Designing a minibinder against a bacterial acetyltransferase

How can one small protein complement a surface that mixes strand backbone, aromatic and aliphatic side chains, and charges of both signs? Polar groups that give up water need new hydrogen-bond partners, while nonpolar groups need a close fit. This is the problem posed by the target, [ribosomal protein bS18]-alanine N-acetyltransferase from a Deltaproteobacteria bacterium.

Target sequence: MTSEDIAQVMAIERMSFPSPWSEQMVLEELSNPVSSFLVLEVEGRILGYLCAWWVDREVHLLSLATHPDARRRGVAKRLLRELIEAARAAGVERIFLEVRESNLIAQNLYSSMGFMEAGRRPMYYSDTKEDAIVMSLDLGESLGDPGS

Starting binder, 91 residues: QEDVDESDPGVRLRFLNERRSSFPPVKIEDLSDEDLKIALRSYLRPMGIVFDSRDEFIDFLDDFAESKGYSEEEFAPLKQRLLAAWDELNQ

Here is the predicted structure of the unmutated complex.
């Protein structure tokens, strides 16, 4: 990773969240042994990223952001597909995330990828007093693949 | 309007931390105190858990332990470390 990578992530972070991570918090995540920080770039431009934790047989999606100019281009979906494929290959049983109940666009994206509502946290977002919806994707320990 | 999901040769997916070829299970209780604090800060932000007081955080921790089937004795060491981390984050 380079200082330019961090600068680009910080620009998206500030545009995407009312309480963005600080640069120091991002740097700390890059050193965290359970953390994956995945970017999607086109010709050296970072258009989006995700940050996820890999603990036991679970993945916890902590952050997913797309540059505002790139939101309609499938950046978030491509990032999520990579995470899901990596989690499945690693034997992960479940991926968790949370999303504002008002964020219907993100909820629809997660549902289209197979995530289902697993719970709610009432009034978790103090700025709006809205619920968080907890969604999970069950990858299962299931039978082995019958074929490829 | 073109999806980046297509086989565009200019599209690259890259890990910034670059060491994600293997993900051995990590129990949260095995994290260092510094990593636990980073985890707590990062977890509370995207999960939307906001506490106005230490007592509310304690209630959350007790509910979490019950939902996961911890006895009070099993959870107590991790609980104390999480409380210490919360106190540091809130000064």
């Amino acid at each position: 990773m380079t200082s330019e990578d961090i600068a680009q992530v910080m620009a998206i972070e500030r545009m995407s969240f009312p309480s963005p991570w600080s640069e120091q918090m991002v740097l700390e995540e890059l050193s965290n042994p359970v953390s994956s920080f995945l970017v999607l770039e086109v010709e050296g431009r970072i258009l989006g990223y995700l940050c996820a934790w890999w603990v036991d047989r679970e993945v916890h999606l902590l952050s997913l952001a797309t540059h505002p100019d790139a939101r309609r281009r499938g950046v978030a979906k491509r990032l999520l597909r990579e995470l899901i494929e990596a989690a499945r290959a690693a034997g992960v049983e479940r991926i968790f995330l949370e999303v504002r109940e008002s964020n219907l666009i993100a909820q629809n994206l997660y549902s289209s990828m197979g995530f289902m509502e697993a719970g709610r946290r009432p009034m978790y977002y103090s700025d709006t007093k809205e619920d968080a919806i907890v969604m999970s994707l069950d990858l299962g320990e299931s039978l082995g693949d019958p074929g490829s | 309007q073109e999806d980046v999901d297509e086989s565009d040769p200019g599209v690259r997916l890259r890990f910034l931390n670059e060491r994600r070829s293997s993900f051995p299970p990590v129990k949260i209780e095995d994290l260092s105190d510094e990593d636990l604090k980073i985890a707590l800060r990062s977890y509370l932000r995207p999960m939307g858990i906001v506490f106005d007081s230490r007592d509310e955080f304690i209630d959350f921790l007790d509910d979490f332990a019950e939902s996961k089937g911890y006895s009070e004795e099993e959870f107590a060491p991790l609980k104390q470390r999480l409380l210490a981390a919360w106190d540091e984050l809130n000064q």

All structures and binding outcomes here are predicted by computer, and none is measured. Each design is made from, and compared with, the parent sequence, meaning the best design so far. Residues belong to the binder unless marked as the target's.

1. Q: What does N17->S do in the loop after the binder's first strand?

A: The edit is predicted to be tolerated, and the parent sequence stays. N17 hydrogen-bonds to the backbone of target S35 and rests against target S36, whereas serine only grazes target L30 and F37. The asparagine's contacts appear dispensable here.

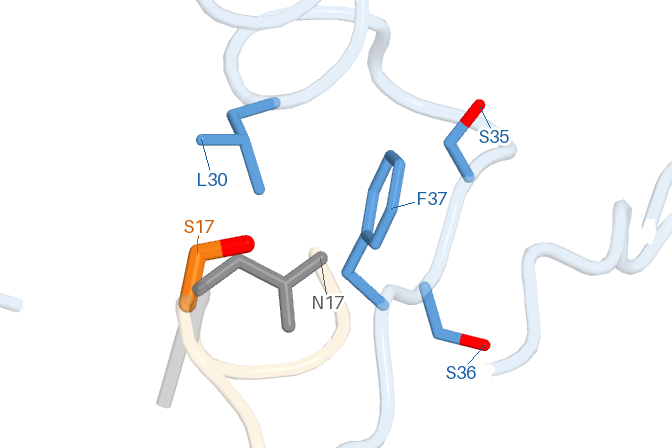
N17->S beside target L30, S35, S36 and F37, with the old side chain gray, the new one orange and target residues blue. Only one of the repeated predictions is pictured each time, with dashes for its possible hydrogen bonds; a bond that most other predictions lack is treated as absent in the text.

2. Q: How do E34->M, R45->E and M47->Q in the first helix affect the design?

A: Predicted affinity is about the same, so none is kept. Position 34 has no steady target contact either way. Reversing the charge at 45 removes a salt bridge to target E13 and packing with target W21, and Q47 loses methionine's contact with target E98. These contacts may contribute little, or a new salt bridge from R12 to target E41 may compensate.

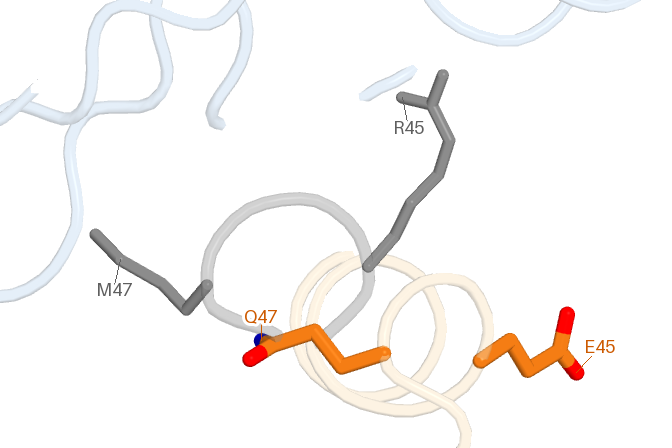
M47->Q and R45->E, with the old binder overlaid on the new pose and no target residue near enough to draw.

3. Q: What follows from V26->N, in the loop leading to the first helix?

A: It is predicted to be harmless, but is not adopted. Valine touches target V34 and shares a backbone hydrogen bond with target D56, and asparagine keeps neither. New contacts, from P24 to target W54 and from R12 to target E41, may offset the loss.

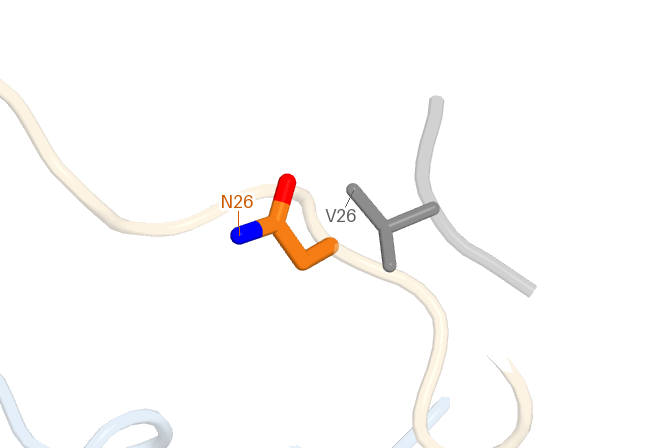
V26->N, with the old binder overlaid on the new pose and no target residue near enough to draw.

4. Q: What happens with the loop edits Q1->Y, V4->A and L31->M, plus F60->H in the second helix?

A: Predicted affinity hardly moves, and the parent sequence stands. Alanine gives up valine's packing against target L40 and its backbone bond to target R73. M31 meets target V34 as leucine does, while Y1 and H60 have no steady target partner. Elsewhere, R45 gains a salt bridge to target E29.

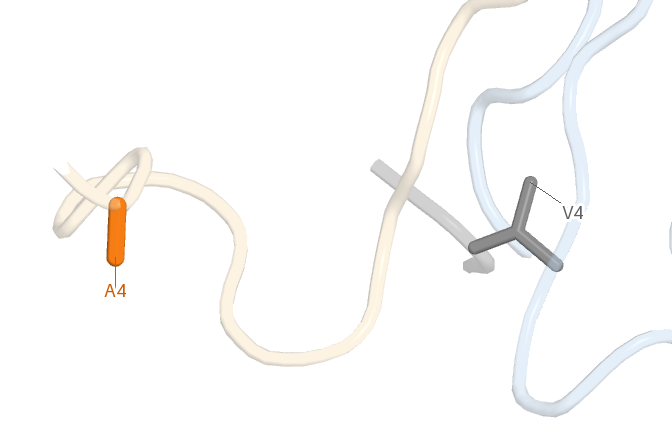
V4->A, with the old binder overlaid on the new pose and no target residue near enough to draw.

5. Q: How does a design with the loop edits D3->N, L16->I and R20->K fare?

A: The set is predicted to be tolerated and is not carried forward. Isoleucine preserves leucine's nonpolar contacts with target L30, F37 and V39, as well as the backbone bond to target F37. N3 lets go of target R73, and K20 loses arginine's hydrogen bonds to the backbone of target P33 and S35, with no evident net cost.

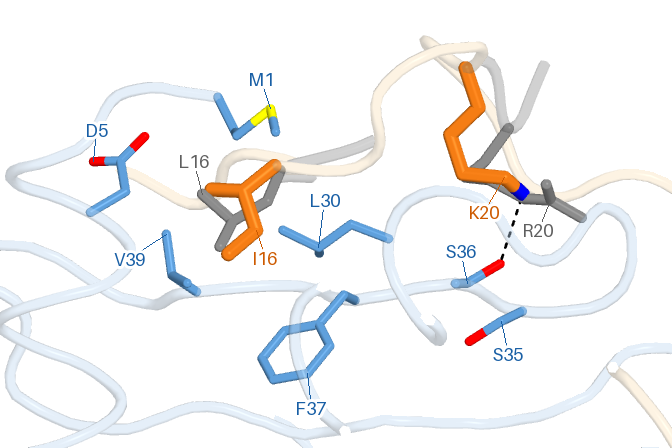
L16->I and R20->K with target M1, D5, L30, S35, S36, F37 and V39.

6. Q: What is the effect of F23->R in the loop, with R41->W and P46->D in the first helix?

A: Predicted affinity is essentially unchanged, as is the parent sequence. R23 loses the ring's contact with target W54, and W41 touches target E28 without arginine's salt bridge. D46 reaches target W21 but brings a negative charge near target E29. The contacts do not explain why these changes cost so little.

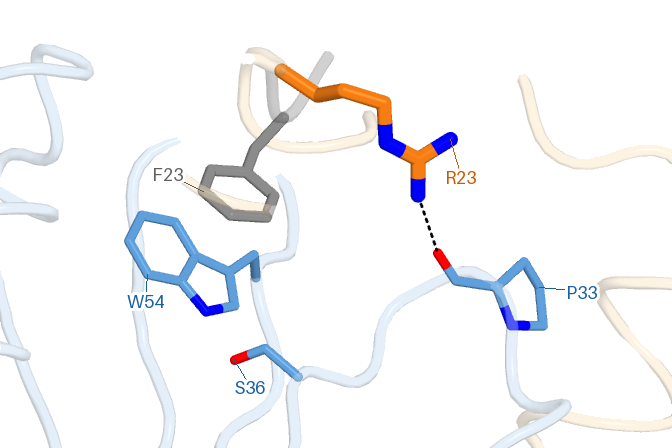
F23->R with target P33, S36 and W54.

7. Q: What does V4->I do in the N-terminal loop?

A: This edit is predicted to be harmless, and the parent sequence is retained. The larger side chain keeps target L40 and the backbone bond to target R73, and adds packing against target R73 and R78. Meanwhile V11 loses target L40, so contact may simply be redistributed.

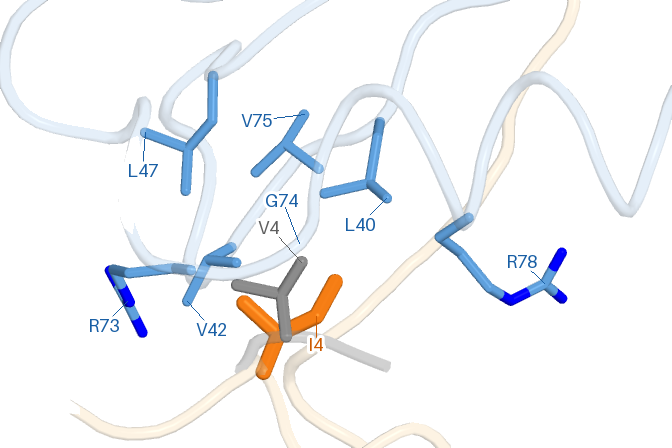
V4->I with target L40, V42, L47, R73, G74, V75 and R78.

8. Q: What follows from P46->I in the first helix?

A: Predicted affinity is much higher, and this design becomes the parent sequence. Proline only brushes target L62 and Y125, whereas isoleucine settles against target W21, E29 and W53. A branched hydrocarbon probably suits the two tryptophans better than the aspartate of design 6 does. Replacing proline also restores a backbone NH, which may help the helix.

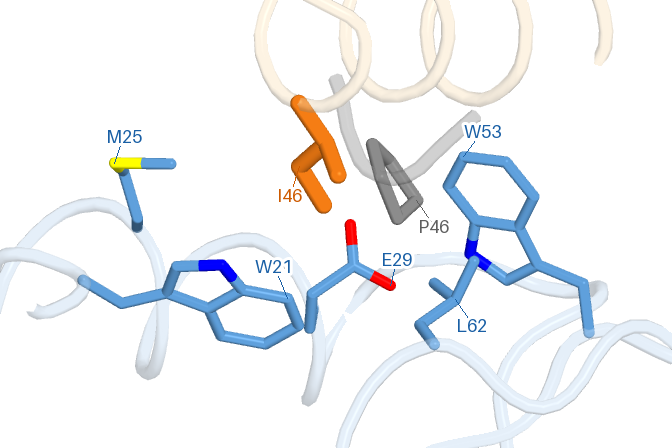
P46->I with target W21, M25, E29, W53 and L62, the old binder overlaid on the new pose.

9. Q: How does F15->E in the first strand affect the design?

A: It is predicted to be tolerated, without displacing the parent sequence. Phenylalanine lies against target S36 and L38. Glutamate instead hydrogen-bonds to target S36 and the backbone of target F37, apparently an even trade of nonpolar contact for polar bonds.

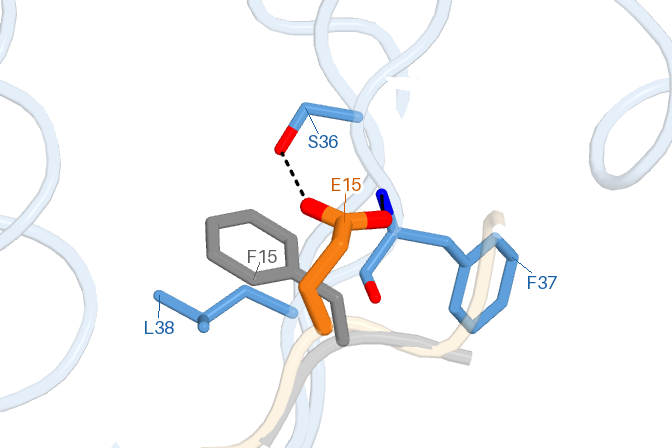
F15->E with target S36, F37 and L38.

10. Q: What happens with V11->L in the strand, F23->L and I28->F in the loop, and Y43->F in the first helix?

A: Together they are predicted to be harmful and are dropped. In the current parent sequence, F23 nestles among target S36, W54, E82, L83 and A86, and leucine holds none of them. L11 moves from target L40 to V42, F28 lacks the hydrogen bond to target D56, and F43 still meets target W53. Losing the ring at 23 is a plausible cause, though it is not isolated.

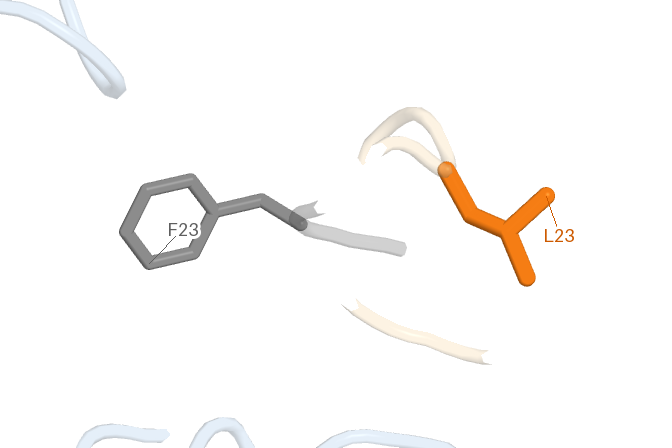
F23->L, with the old binder overlaid on the new pose and no target residue near enough to draw.

11. Q: What is the effect of the loop edits N17->S and E18->K, with Y43->F?

A: Predicted affinity stays level, so the parent sequence remains. S17 keeps a hydrogen bond to the backbone of target F37 but loses the one to target S35, while position 18 gains packing and a backbone bond with target L30. Either ring at 43 contacts target W53, suggesting that the hydroxyl matters little.

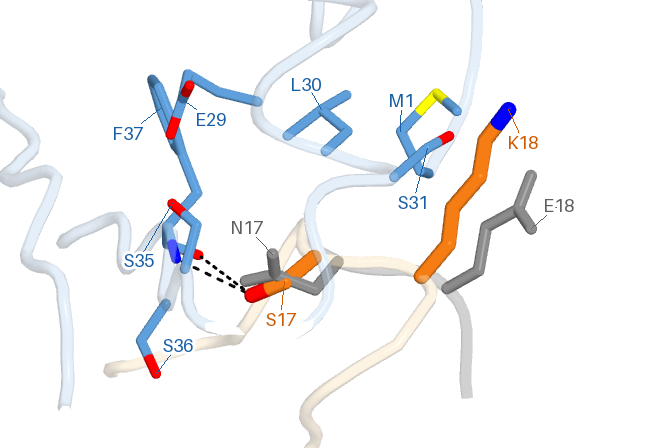
N17->S and E18->K with target M1, E29, L30, S31, S35, S36 and F37.

12. Q: How do Q1->K at the N-terminus, I38->L in the first helix and K68->R in the second fare?

A: Predicted affinity is lower, and the edits are discarded. K1 loses glutamine's packing on target R72 and its hydrogen bond to that residue's backbone. L38 loses faint contact with target N32 and P33, while R68 preserves the salt bridge to target E58. These modest changes offer no clear explanation.

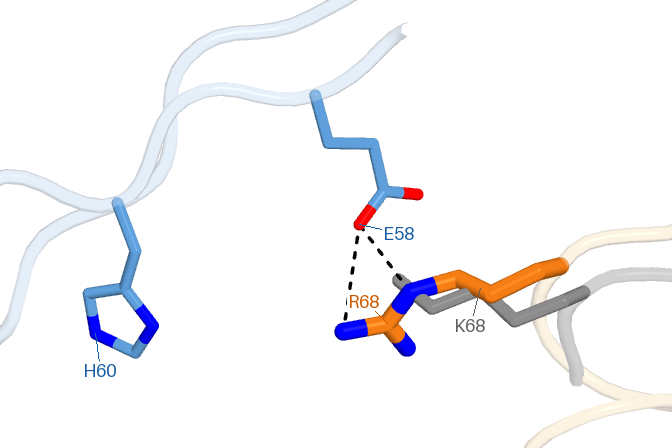
K68->R with target E58 and H60.

13. Q: What follows from the loop edits L16->A, V26->S and K27->F, with I46->T in the first helix?

A: The combination is predicted to be damaging and is not kept. Alanine no longer reaches target D5, L30 or V39. S26 loses target V34 and the backbone bond to target D56, though F27 gains target R57. The more polar T46 touches target L62 in place of target W21, E29 and W53. Reduced nonpolar packing probably contributes, but no single edit can be blamed.

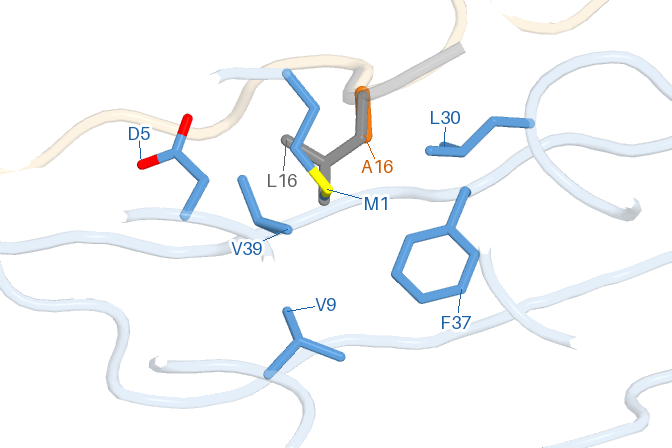
L16->A with target M1, D5, V9, L30, F37 and V39.

14. Q: What happens with E2->I near the N-terminus, F15->E in the strand and A39->Y in the first helix?

A: The set is predicted to be helpful, and all of it enters the parent sequence. Alanine scarcely reaches the target, whereas tyrosine's large ring lies against target V34 and W53. E15 repeats its hydrogen bonds from design 9, and I2 only skims target R73 and G74. Since F15->E alone is neutral, Y39 is a plausible contributor, although it is not tested separately.

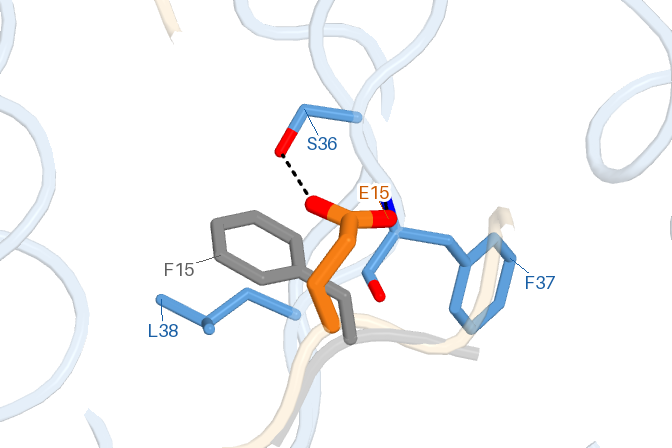
F15->E with target S36, F37 and L38.

15. Q: What do the loop edits I2->V and R20->Q do alongside I46->V?

A: They are predicted to be harmless, and the parent sequence is unchanged. Position 2 stays marginal, and Q20 loosens arginine's contacts with target S35 and W54. V46 loses target E29 but retains target W21, W53 and L62, consistent with this patch accepting either branched hydrocarbon.

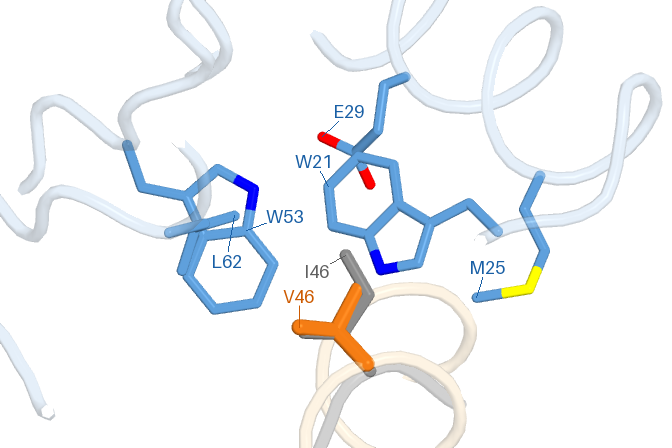
I46->V with target W21, M25, E29, W53 and L62.

16. Q: How does a design with the loop edits E6->Y, N17->S, S21->P and I28->L fare?

A: These edits are predicted to be advantageous and give the next parent sequence. Where glutamate only grazes target R78, Y6 rests against it and hydrogen-bonds to the backbone of target R73, G74 and V75. Proline replaces an unengaged serine and fits against target V34, S35, S36 and W54, perhaps also stiffening the loop. S17 bonds to the backbone of target S35 and F37 instead of target E29, N32 and S35. L28 keeps target V55 and adds a hydrogen bond to target D56. The credit belongs to the group.

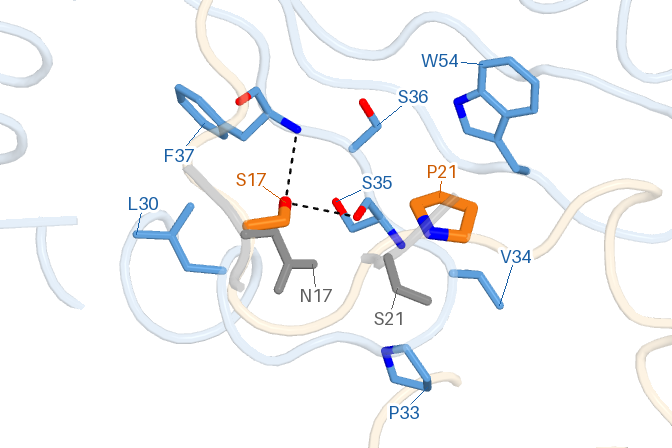
N17->S and S21->P with target L30, P33, V34, S35, S36, F37 and W54.

17. Q: What is the effect of V4->I in the loop, V11->A in the strand, and D35->R and R45->L in the first helix?

A: Predicted affinity is far lower, so the parent sequence stays. L45 still touches target M25 but cannot form arginine's salt bridge to target E28, and A11 largely loses target L40. I4 gains a backbone bond to target G74, and position 35 keeps target P33. The lost salt bridge and strand packing may both matter, although design 2 tolerates losing R45 in an earlier setting with different contacts.

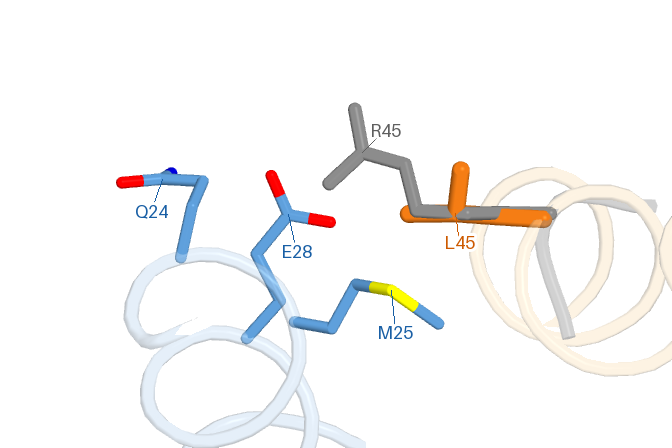
R45->L with target Q24, M25 and E28.

18. Q: What follows from R12->D in the strand, with S17->M and K27->E in the loop?

A: They are predicted to be harmful and are set aside. D12 keeps its backbone bond to target E41 but turns a salt bridge into a meeting of like charges, and E27 puts another acid near target D56. M17 trades serine's hydrogen bonds for packing around target L30 and F37. Repulsion and lost hydrogen bonds probably outweigh the added contact.

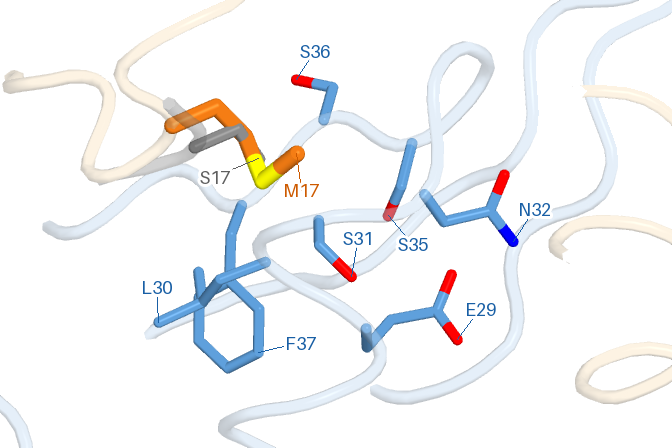
S17->M with target E29, L30, S31, N32, S35, S36 and F37.

19. Q: What happens with V4->A and E18->Y in the loops, R14->P in the strand and R45->K in the first helix?

A: The set is predicted to be severely damaging and is rejected. P14 loses the salt bridges to target D5 and E41 and the backbone bond to target V39. The binder shifts, and position 18 moves from target L30 and S31 to target L38, L40 and E82. A4 loses only faint contacts, and K45 keeps the bridge to target E28. Proline, lacking a backbone NH, plausibly disrupts strand pairing, though it is not tested alone.

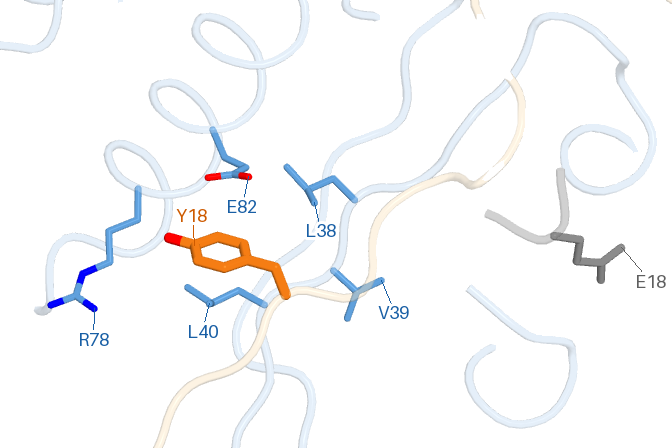
E18->Y with target L38, V39, L40, R78 and E82, the old binder overlaid on the new pose.

Design 16 is the best overall, with predicted affinity far higher than at the start and a confidently modelled interface. It carries E2->I, E6->Y, F15->E, N17->S, S21->P, I28->L, A39->Y and P46->I.

Final binder: QIDVDYSDPGVRLRELSERRPSFPPVKLEDLSDEDLKIYLRSYLRIMGIVFDSRDEFIDFLDDFAESKGYSEEEFAPLKQRLLAAWDELNQ

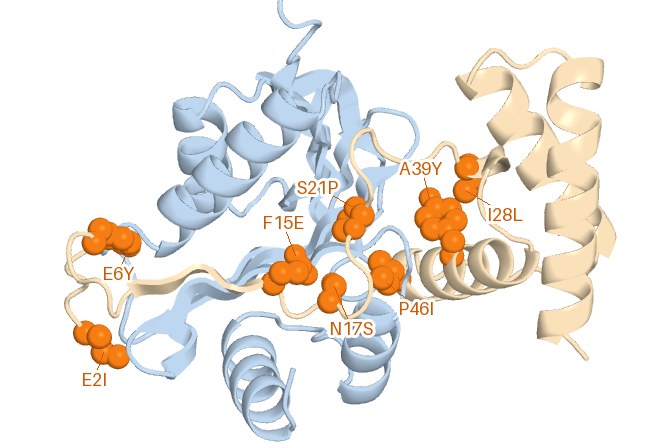
The final complex, with the target pale blue, the binder pale orange and side chains that differ from the start as orange spheres.

What does this target want from a binder? The predictions most clearly favor a branched nonpolar side chain at binder position 46, against target W21, W53 and L62. Isoleucine there gives the only gain traced to a single edit, and valine appears tolerated. Aromatic rings at 39 and 43 extend the packing around target W53.

The favored designs also pair binder residues 10 to 16 with the target's backbone from F37 to E43. Nonpolar V11, L13 and L16 cover the target's hydrophobic side chains, while R12 and R14 meet the acids at target E41 and D5. Position 15 accepts phenylalanine or glutamate. With support only from grouped edits, the predictions favor tyrosine at 6, a small hydrogen-bonding residue at 17, proline at 21, an aromatic ring at 23 and a positive charge at 45 facing target E28.

On the same grouped evidence, the predictions argue against proline within the pairing strand, alanine at 11 or 16, threonine at 46, and acids at 12 or 27, where they face target E41 and D56.